Student: The target is a polyketide cyclase from Terasakiella: MYVNSKSLTVNVSAEKLFNFLSTPENLPKWAINYCHSIQKDGDVYRIHGPMGESYFHIKADAQSGVIDMYGGSSKDTLHPFPSRVVTLPDGSAHLTMTCVMMEDLSEDDIKKLEQSFAEEFDMLRQQVTA
The starting minibinder is: MKKWNMTKEELIEELRRSYRGGEKNMENFYRAAQEFVEEIKKLDPEERKKAKKELTEALREILKEMRDDPNWAVAVRHLPMLLPEI

A model of the two together, with the target as the first chain:
Amino acid sequence: MYVNSKSLTVNVSAEKLFNFLSTPENLPKWAINYCHSIQKDGDVYRIHGPMGESYFHIKADAQSGVIDMYGGSSKDTLHPFPSRVVTLPDGSAHLTMTCVMMEDLSEDDIKKLEQSFAEEFDMLRQQVTA
Amino acid sequence: MKKWNMTKEELIEELRRSYRGGEKNMENFYRAAQEFVEEIKKLDPEERKKAKKELTEALREILKEMRDDPNWAVAVRHLPMLLPEI
Repeated sequence: MYVNSKSLTVNVSAEKLFNFLSTPENLPKWAINYCHSIQKDGDVYRIHGPMGESYFHIKADAQSGVIDMYGGSSKDTLHPFPSRVVTLPDGSAHLTMTCVMMEDLSEDDIKKLEQSFAEEFDMLRQQVTA
Repeated sequence: MKKWNMTKEELIEELRRSYRGGEKNMENFYRAAQEFVEEIKKLDPEERKKAKKELTEALREILKEMRDDPNWAVAVRHLPMLLPEI
């Protein structure tokens, strides 16, 4: 098992970053290696991306800044991608996100994965600062 | 309750076949893996544990084969979402 912990600091309010991330319709605007399009399907969302169709749901709490994103192949069994947005002392927003991946990755493999995540975080920064 | 009757080698071959060539190879690969997950969910607990282990090992082998594939990073990021379902 490999755990990737990522963070992003953006010079916008935590409320702005939280509201953007907790809005499912924004997912294809930043998570470009995961979601190309998204459509509401009852209590969850259906997404289309590089791996085809899957389901997506967000459980967010503005008071704590917690954003638990859920994805998976079935409406009934979704895998969490936990994250949290906090306010830094200078008023900027700080995001942390945790992803679990297949184990036995080499250092070169980890570097490739970090590039894939970094592309999405660059998009996220662009979206919220535009 | 059904018994699991595929070997690790048979799983590898079916998964390998699913990602061969073409524009939608990653979608085909993920769908094939999803279909195996759905079959595993129907098994008795003991068979499910065995089948989960074999599918996990098969996925690792395929990911090694795909290491130079441009879609490798997408696969590594998304396949773990299937295994907790079992």

Tutor: All structures and binding effects here are computed rather than measured, so they may be mistaken.

Student: Binder E27 hydrogen-bonds to target H48, binder H78 rests against target Y34 and M51, and binder L82 grazes target S73. Do E27F, H78Y and L82R reduce binding?

Tutor: Yes, predicted binding falls sharply. No reliable bound structure emerges, so contacts cannot show which edit is responsible. The starting design stays.

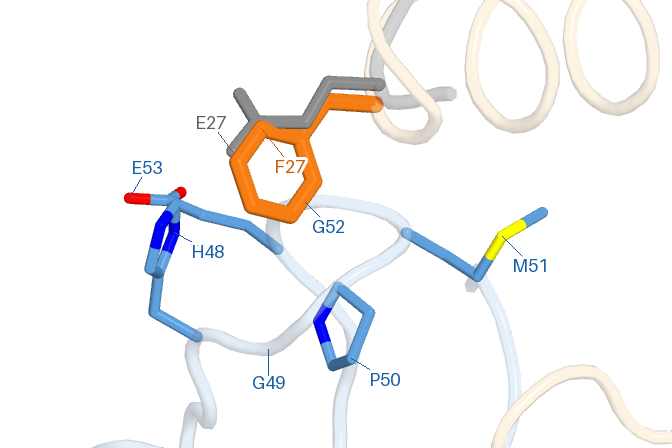
E27F, overlaid on the earlier pose near target H48 and M51, with the old side chain gray, the new one orange and target residues blue. Here and below, any dashes link polar atoms that lie close in one sampled model; some don't hold up in repeat predictions, and the text doesn't count them.

Student: Binder Y30 touches target M51, while binder R67 and R77 form salt bridges with target D109 and E120, respectively. Y30M, R67Y and R77E: good idea or bad?

Tutor: Bad; modelled binding drops, and the binder's placement is uncertain. Putting a negative charge near target E120 may contribute.

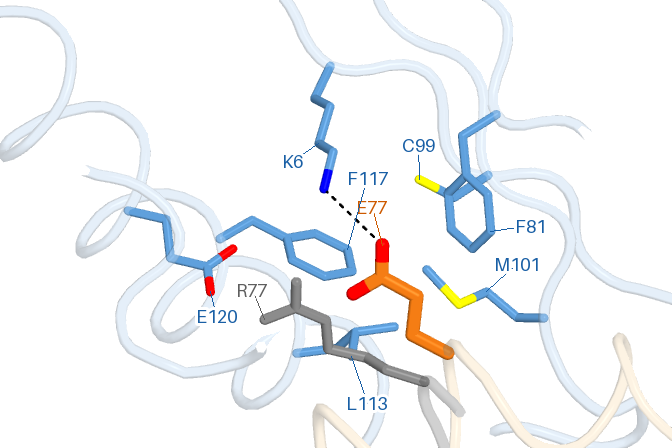
R77E with target L113, F117 and E120.

Student: Binder R77 also contacts target L113, S116 and F117. Is a candidate with only Y30M and R77M an improvement?

Tutor: No, it is predicted to be on par and is not kept. Binder M30 still touches target M51, and binder M77 lies against target F117. New contacts elsewhere may offset the lost salt bridge.

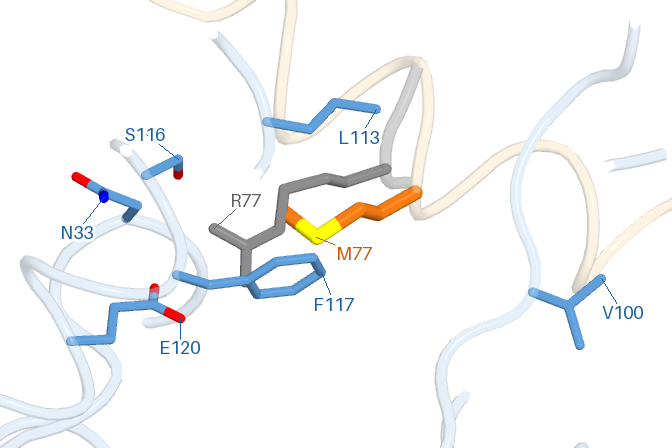
R77M with target S116, F117 and E120.

Student: Binder R60 pairs with target E103, and binder A73 skims target L113 and S116. Do R60M and A73Q, together with R77M, reduce binding?

Tutor: Yes, predicted binding weakens, with no dependable pose. Since R77M is tolerated alongside Y30M, suspicion falls on the other two edits.

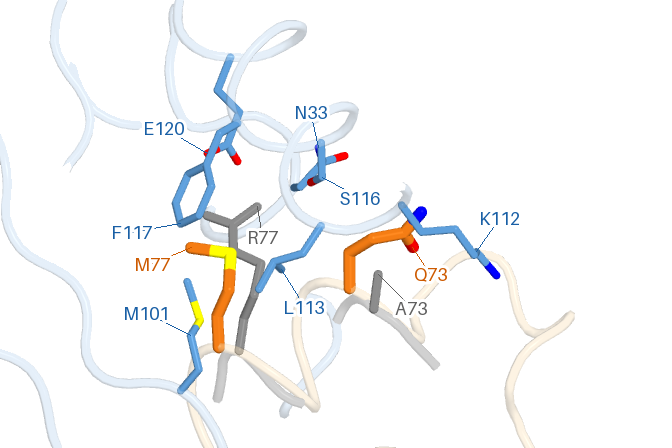
R77M and A73Q with target L113, S116 and F117.

Student: Binder W72 lies against target D109, K112 and L113, while binder R60 and R67 hold their salt bridges. Are R60N, R67H and W72M a good idea?

Tutor: No, expected affinity drops. The pose is unclear, but removing two positive charges and a broad ring could cost both attraction and packing.

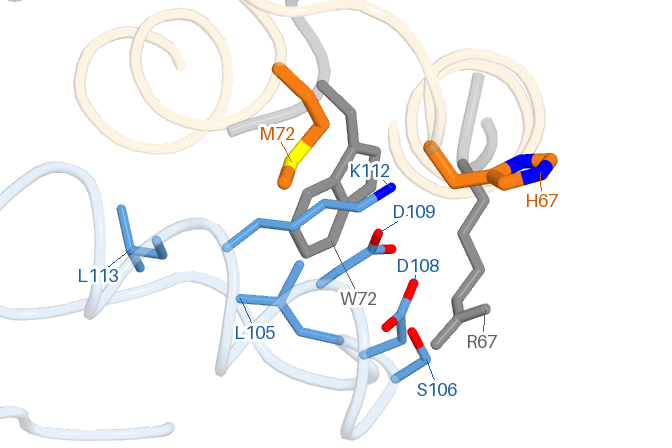
R67H and W72M with target D109, K112 and L113.

Student: Binder E27 and Y30 touch target M51, and binder V76 meets target L105 and L113. Do E27L, Y30F and V76R improve on the start?

Tutor: No, they are a predicted step backward. There is no trustworthy pose, though arginine plausibly fits poorly against two nonpolar leucines.

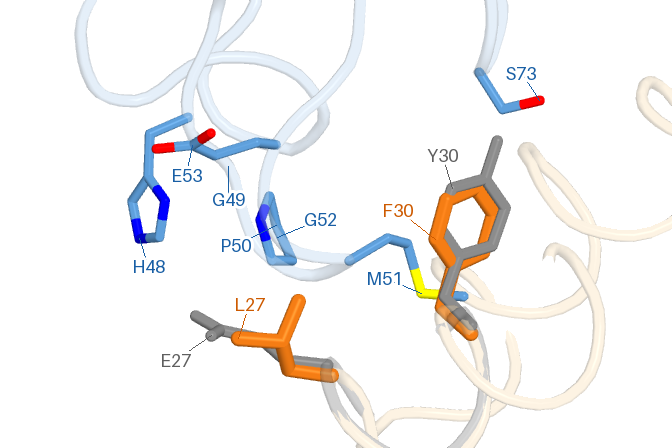
E27L and Y30F, overlaid on the earlier pose near target M51 and G52.

Student: Binder L63 brushes target M102, binder E27 bonds to target H48, and binder R67 pairs with target D109. Do E27D, L63F and R67D reduce binding?

Tutor: Yes, by a large predicted margin, so the starting design remains. Binder D67 might repel target D109, but no settled pose supports that guess.

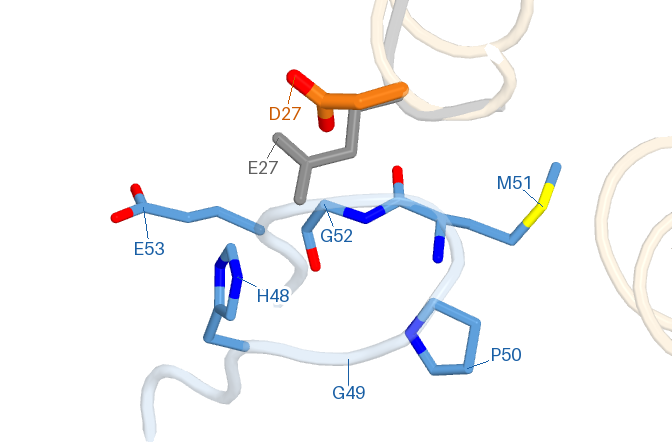
E27D, overlaid on the earlier pose near target H48 and M51.

Student: Binder N71, in a loop, has no steady target contact, and binder P84, in helix 4, hardly reaches target H79. N71Y and P84S: good idea or bad?

Tutor: Good; predicted affinity rises, making this the best design so far. Binder Y71 rests on target P50, and binder S84 hydrogen-bonds to target H79. Aromatic rings often pack well against proline, but either edit could explain the gain.

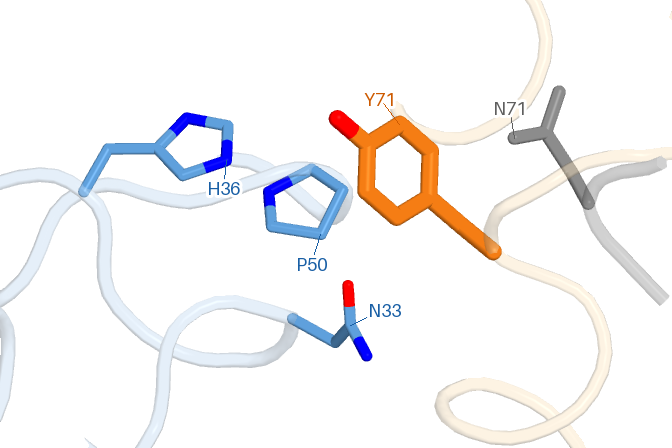
N71Y with target N33, H36 and P50.

Student: Binder P80, in helix 4, touches target V100, M101 and M102. Is P80S an improvement?

Tutor: Yes, a predicted improvement, and it carries forward. Serine still contacts target M101 and M102 and adds a hydrogen bond to the latter's backbone. That bond, impossible for proline's side chain, may explain the gain.

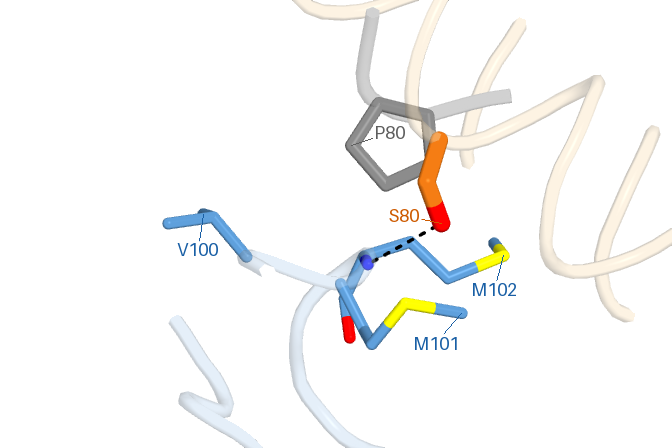
P80S with target V100, M101 and M102.

Student: Binder M26 touches target M51, binder R77 pairs with target E120, and binder M81 sits among target Y34, H79 and F81. Do M26Q, R77F and M81W reduce binding?

Tutor: No, modelled binding holds, though the edits are not kept. Both new rings contact target Y34 and F81, perhaps compensating for the missing salt bridge.

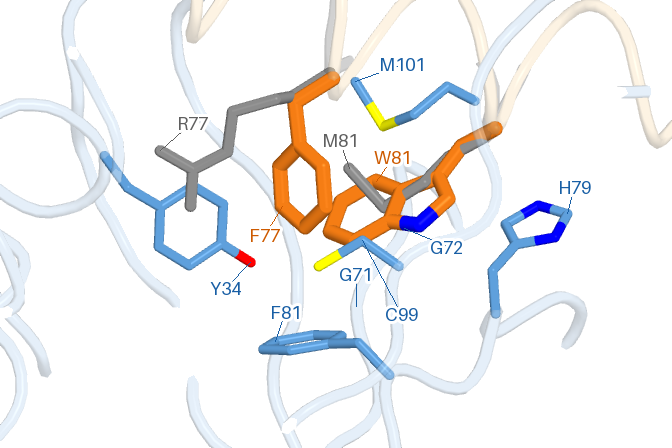
M81W and R77F with target Y34, H79, F81 and M101.

Student: Binder L63, in helix 3, now rests against target M102. Is L63F alone a good idea?

Tutor: No, predicted binding drops. The ring still touches target M102, but binder V76 loses target L105 and binder R67 shifts its contacts. The extra bulk may displace its neighbours.

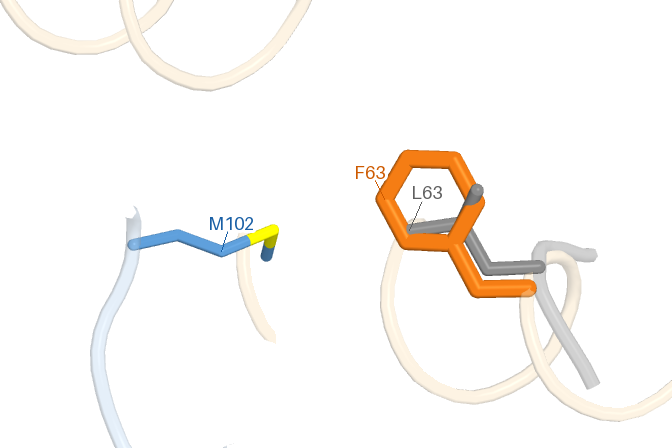
L63F with target M102.

Student: Binder E27 touches target M51 and G52, binder W72 covers target D109, K112 and L113, and binder M81 contacts target Y34, G71, H79 and F81. Do E27F, W72E and M81Y beat the best design so far?

Tutor: No, they are a large step backward in the predictions. Binder E72 pairs with target K112 but sits near negatively charged target D109, and binder Y81 loses target G71 and H79. Repulsion and lost packing probably both matter.

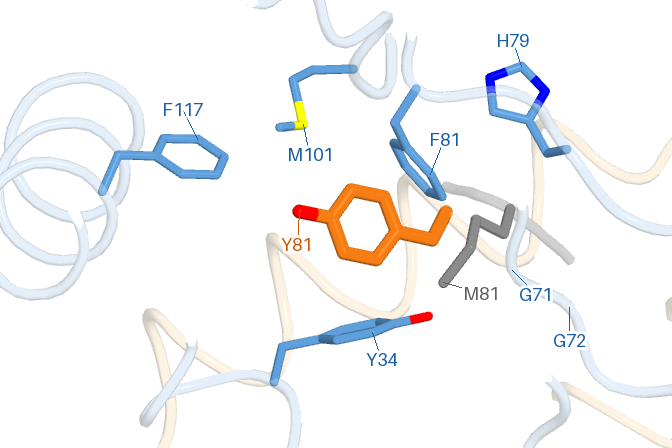
M81Y with target Y34, H79 and F81.

Student: Binder R67 contacts target D108 and D109, binder Y71 touches target P50, and binder S84 bonds to target H79. Do R67Y, Y71H and S84M reduce binding?

Tutor: No, they increase predicted binding, and all three carry forward. Binder Y67 keeps a hydrogen bond to the backbone of target D108 and lies against target K112. Binder H71 retains target P50, while binder M84 touches target H79 and V100. Added packing may be the reason, but no edit is isolated.

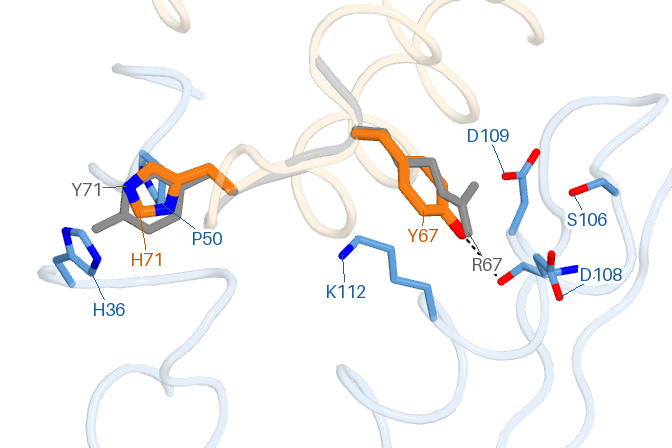
R67Y and Y71H with target P50, D108 and K112.

Student: Binder E27 touches target M51 and G52, binder S80 bonds to target M102, and binder M84 meets target H79 and V100. E27R, S80G and M84A: good idea or bad?

Tutor: Bad; computed binding drops. Binder R27 keeps the same partners, but G80 and A84 scarcely reach theirs, suggesting a cost to shortening those side chains together.

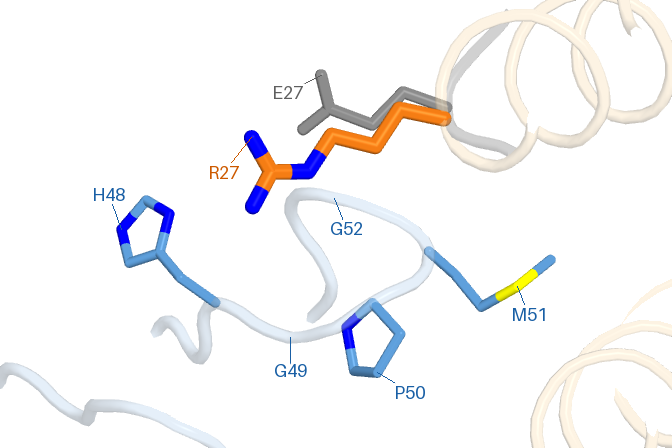
E27R with target M51 and G52.

Student: Binder H71 touches target P50, and binder V74 nestles among target N33, Y34, P50 and M51. Is H71Y with V74T an improvement?

Tutor: No, it is predicted to be level and is set aside. Binder T74 hydrogen-bonds to the backbone of target N33 but loses target Y34, possibly an even trade. Either ring at binder position 71 reaches target P50.

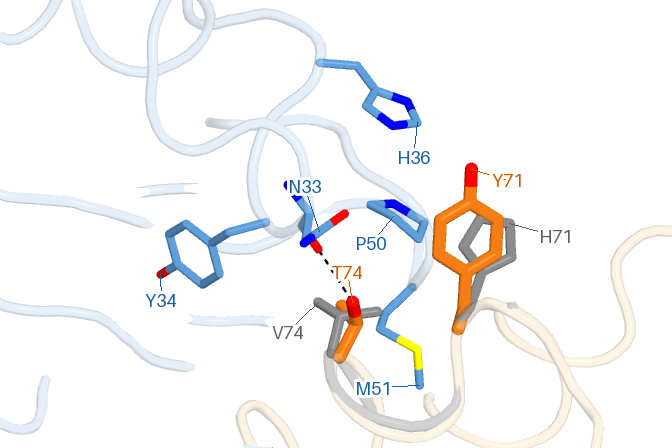
V74T and H71Y with target N33, Y34 and P50.

Student: Binder E85 hydrogen-bonds to target S73 and T77. Does E85Q reduce binding?

Tutor: No, predicted binding holds. Glutamine makes both bonds, so the charge seems unnecessary. With no gain, binder E85 stays.

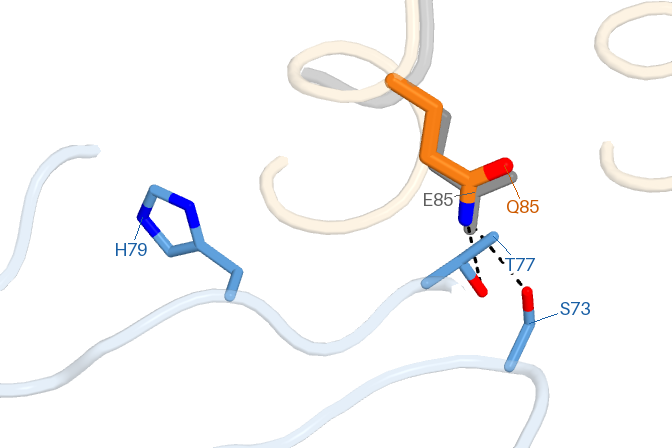
E85Q with target S73, T77 and H79.

Student: Binder W72 still covers target D109, K112 and L113, and binder V74 sits by target Y34 and P50. W72D and V74T: good idea or bad?

Tutor: Bad; expected affinity falls steeply. Binder D72 makes no lasting contact, and binder Y67 stops packing against target K112. Since V74T is tolerated alongside H71Y, replacing tryptophan is the likely cause.

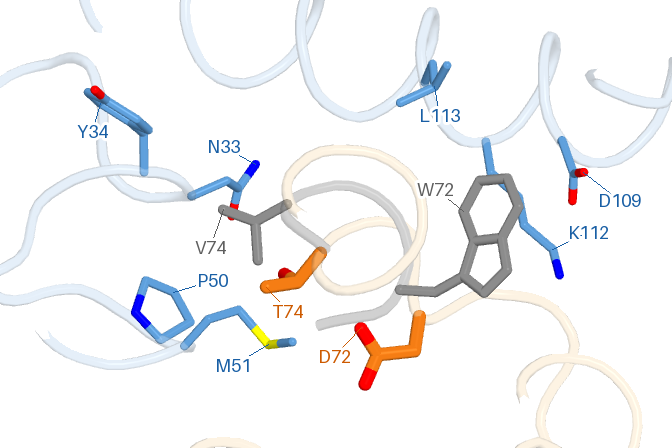
V74T and W72D with target P50, D109, K112 and L113.

Student: Binder E27 and V74 both touch target M51, and binder M84 reaches target H79 and V100. Are E27Q, V74T and M84A an improvement?

Tutor: No, modelled binding is on par, so they are not kept. Binder Q27 keeps its contacts, binder T74 bonds to target N33, and binder A84 touches only target H79. Tolerance of M84A here points toward S80G or E27R in the earlier loss.

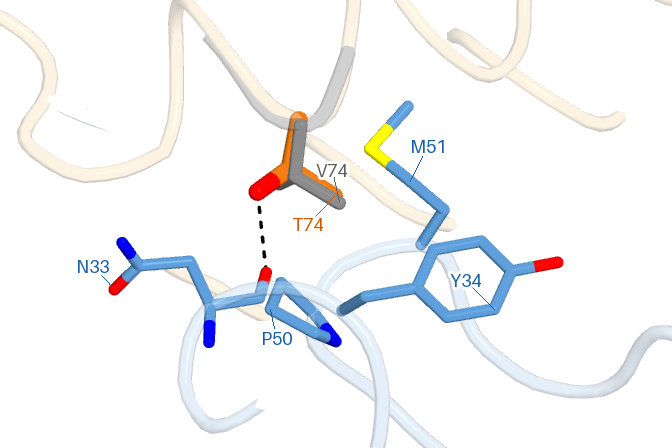
V74T with target N33, P50 and M51.

Student: Binder E27, in helix 2, lies against target M51 and G52. Does E27A reduce binding?

Tutor: No, predicted binding holds, and the edit is not adopted. Alanine only grazes that patch, so the glutamate's contacts appear dispensable.

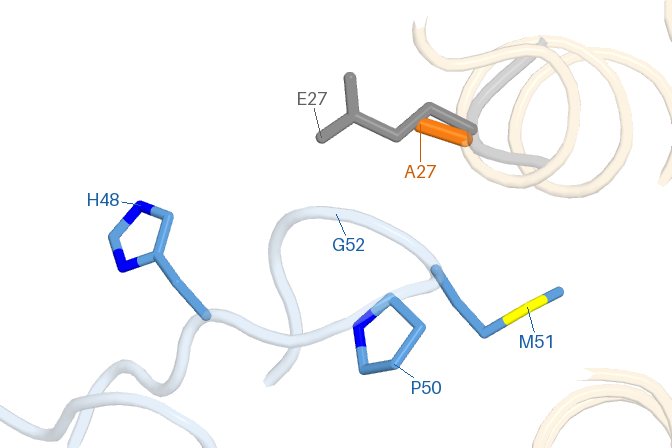
E27A with target P50, M51 and G52.

Student: Which candidate is best overall?

Tutor: The one carrying R67Y, N71H, P80S and P84M relative to the start, which it far surpasses in predicted binding: MKKWNMTKEELIEELRRSYRGGEKNMENFYRAAQEFVEEIKKLDPEERKKAKKELTEALREILKEMYDDPHWAVAVRHLSMLLMEI

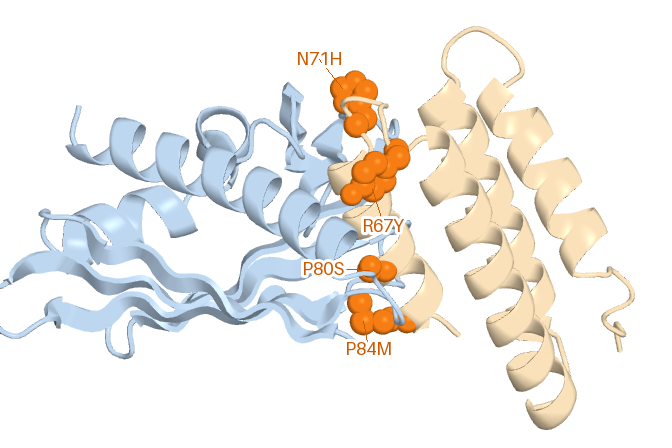
The final complex, with the target pale blue, the binder pale orange and side chains that differ from the start as orange spheres.

Student: What does this target want from a binder?

Tutor: The predictions favor an interface carried by binder helix 4 and the preceding loop. They favor tryptophan at binder position 72, against target D109, K112 and L113, and serine at binder position 80, bonding to the backbone of target M102. Binder Y67, H71 and M84 help as a group, while nonpolar V76 and M81 seem well matched to their surroundings, though neither is edited alone.

Binder position 77 accepts arginine or a large nonpolar side chain in some combinations, 74 takes valine or threonine, and 85 can hydrogen-bond without a charge. Position 27 tolerates alanine or glutamine.

The predictions argue most strongly against acidic residues at binder position 72, and also against phenylalanine at 63. More tentatively, because the edits come bundled, they disfavor acids at 67 and 77, arginine at 76 and glycine at 80.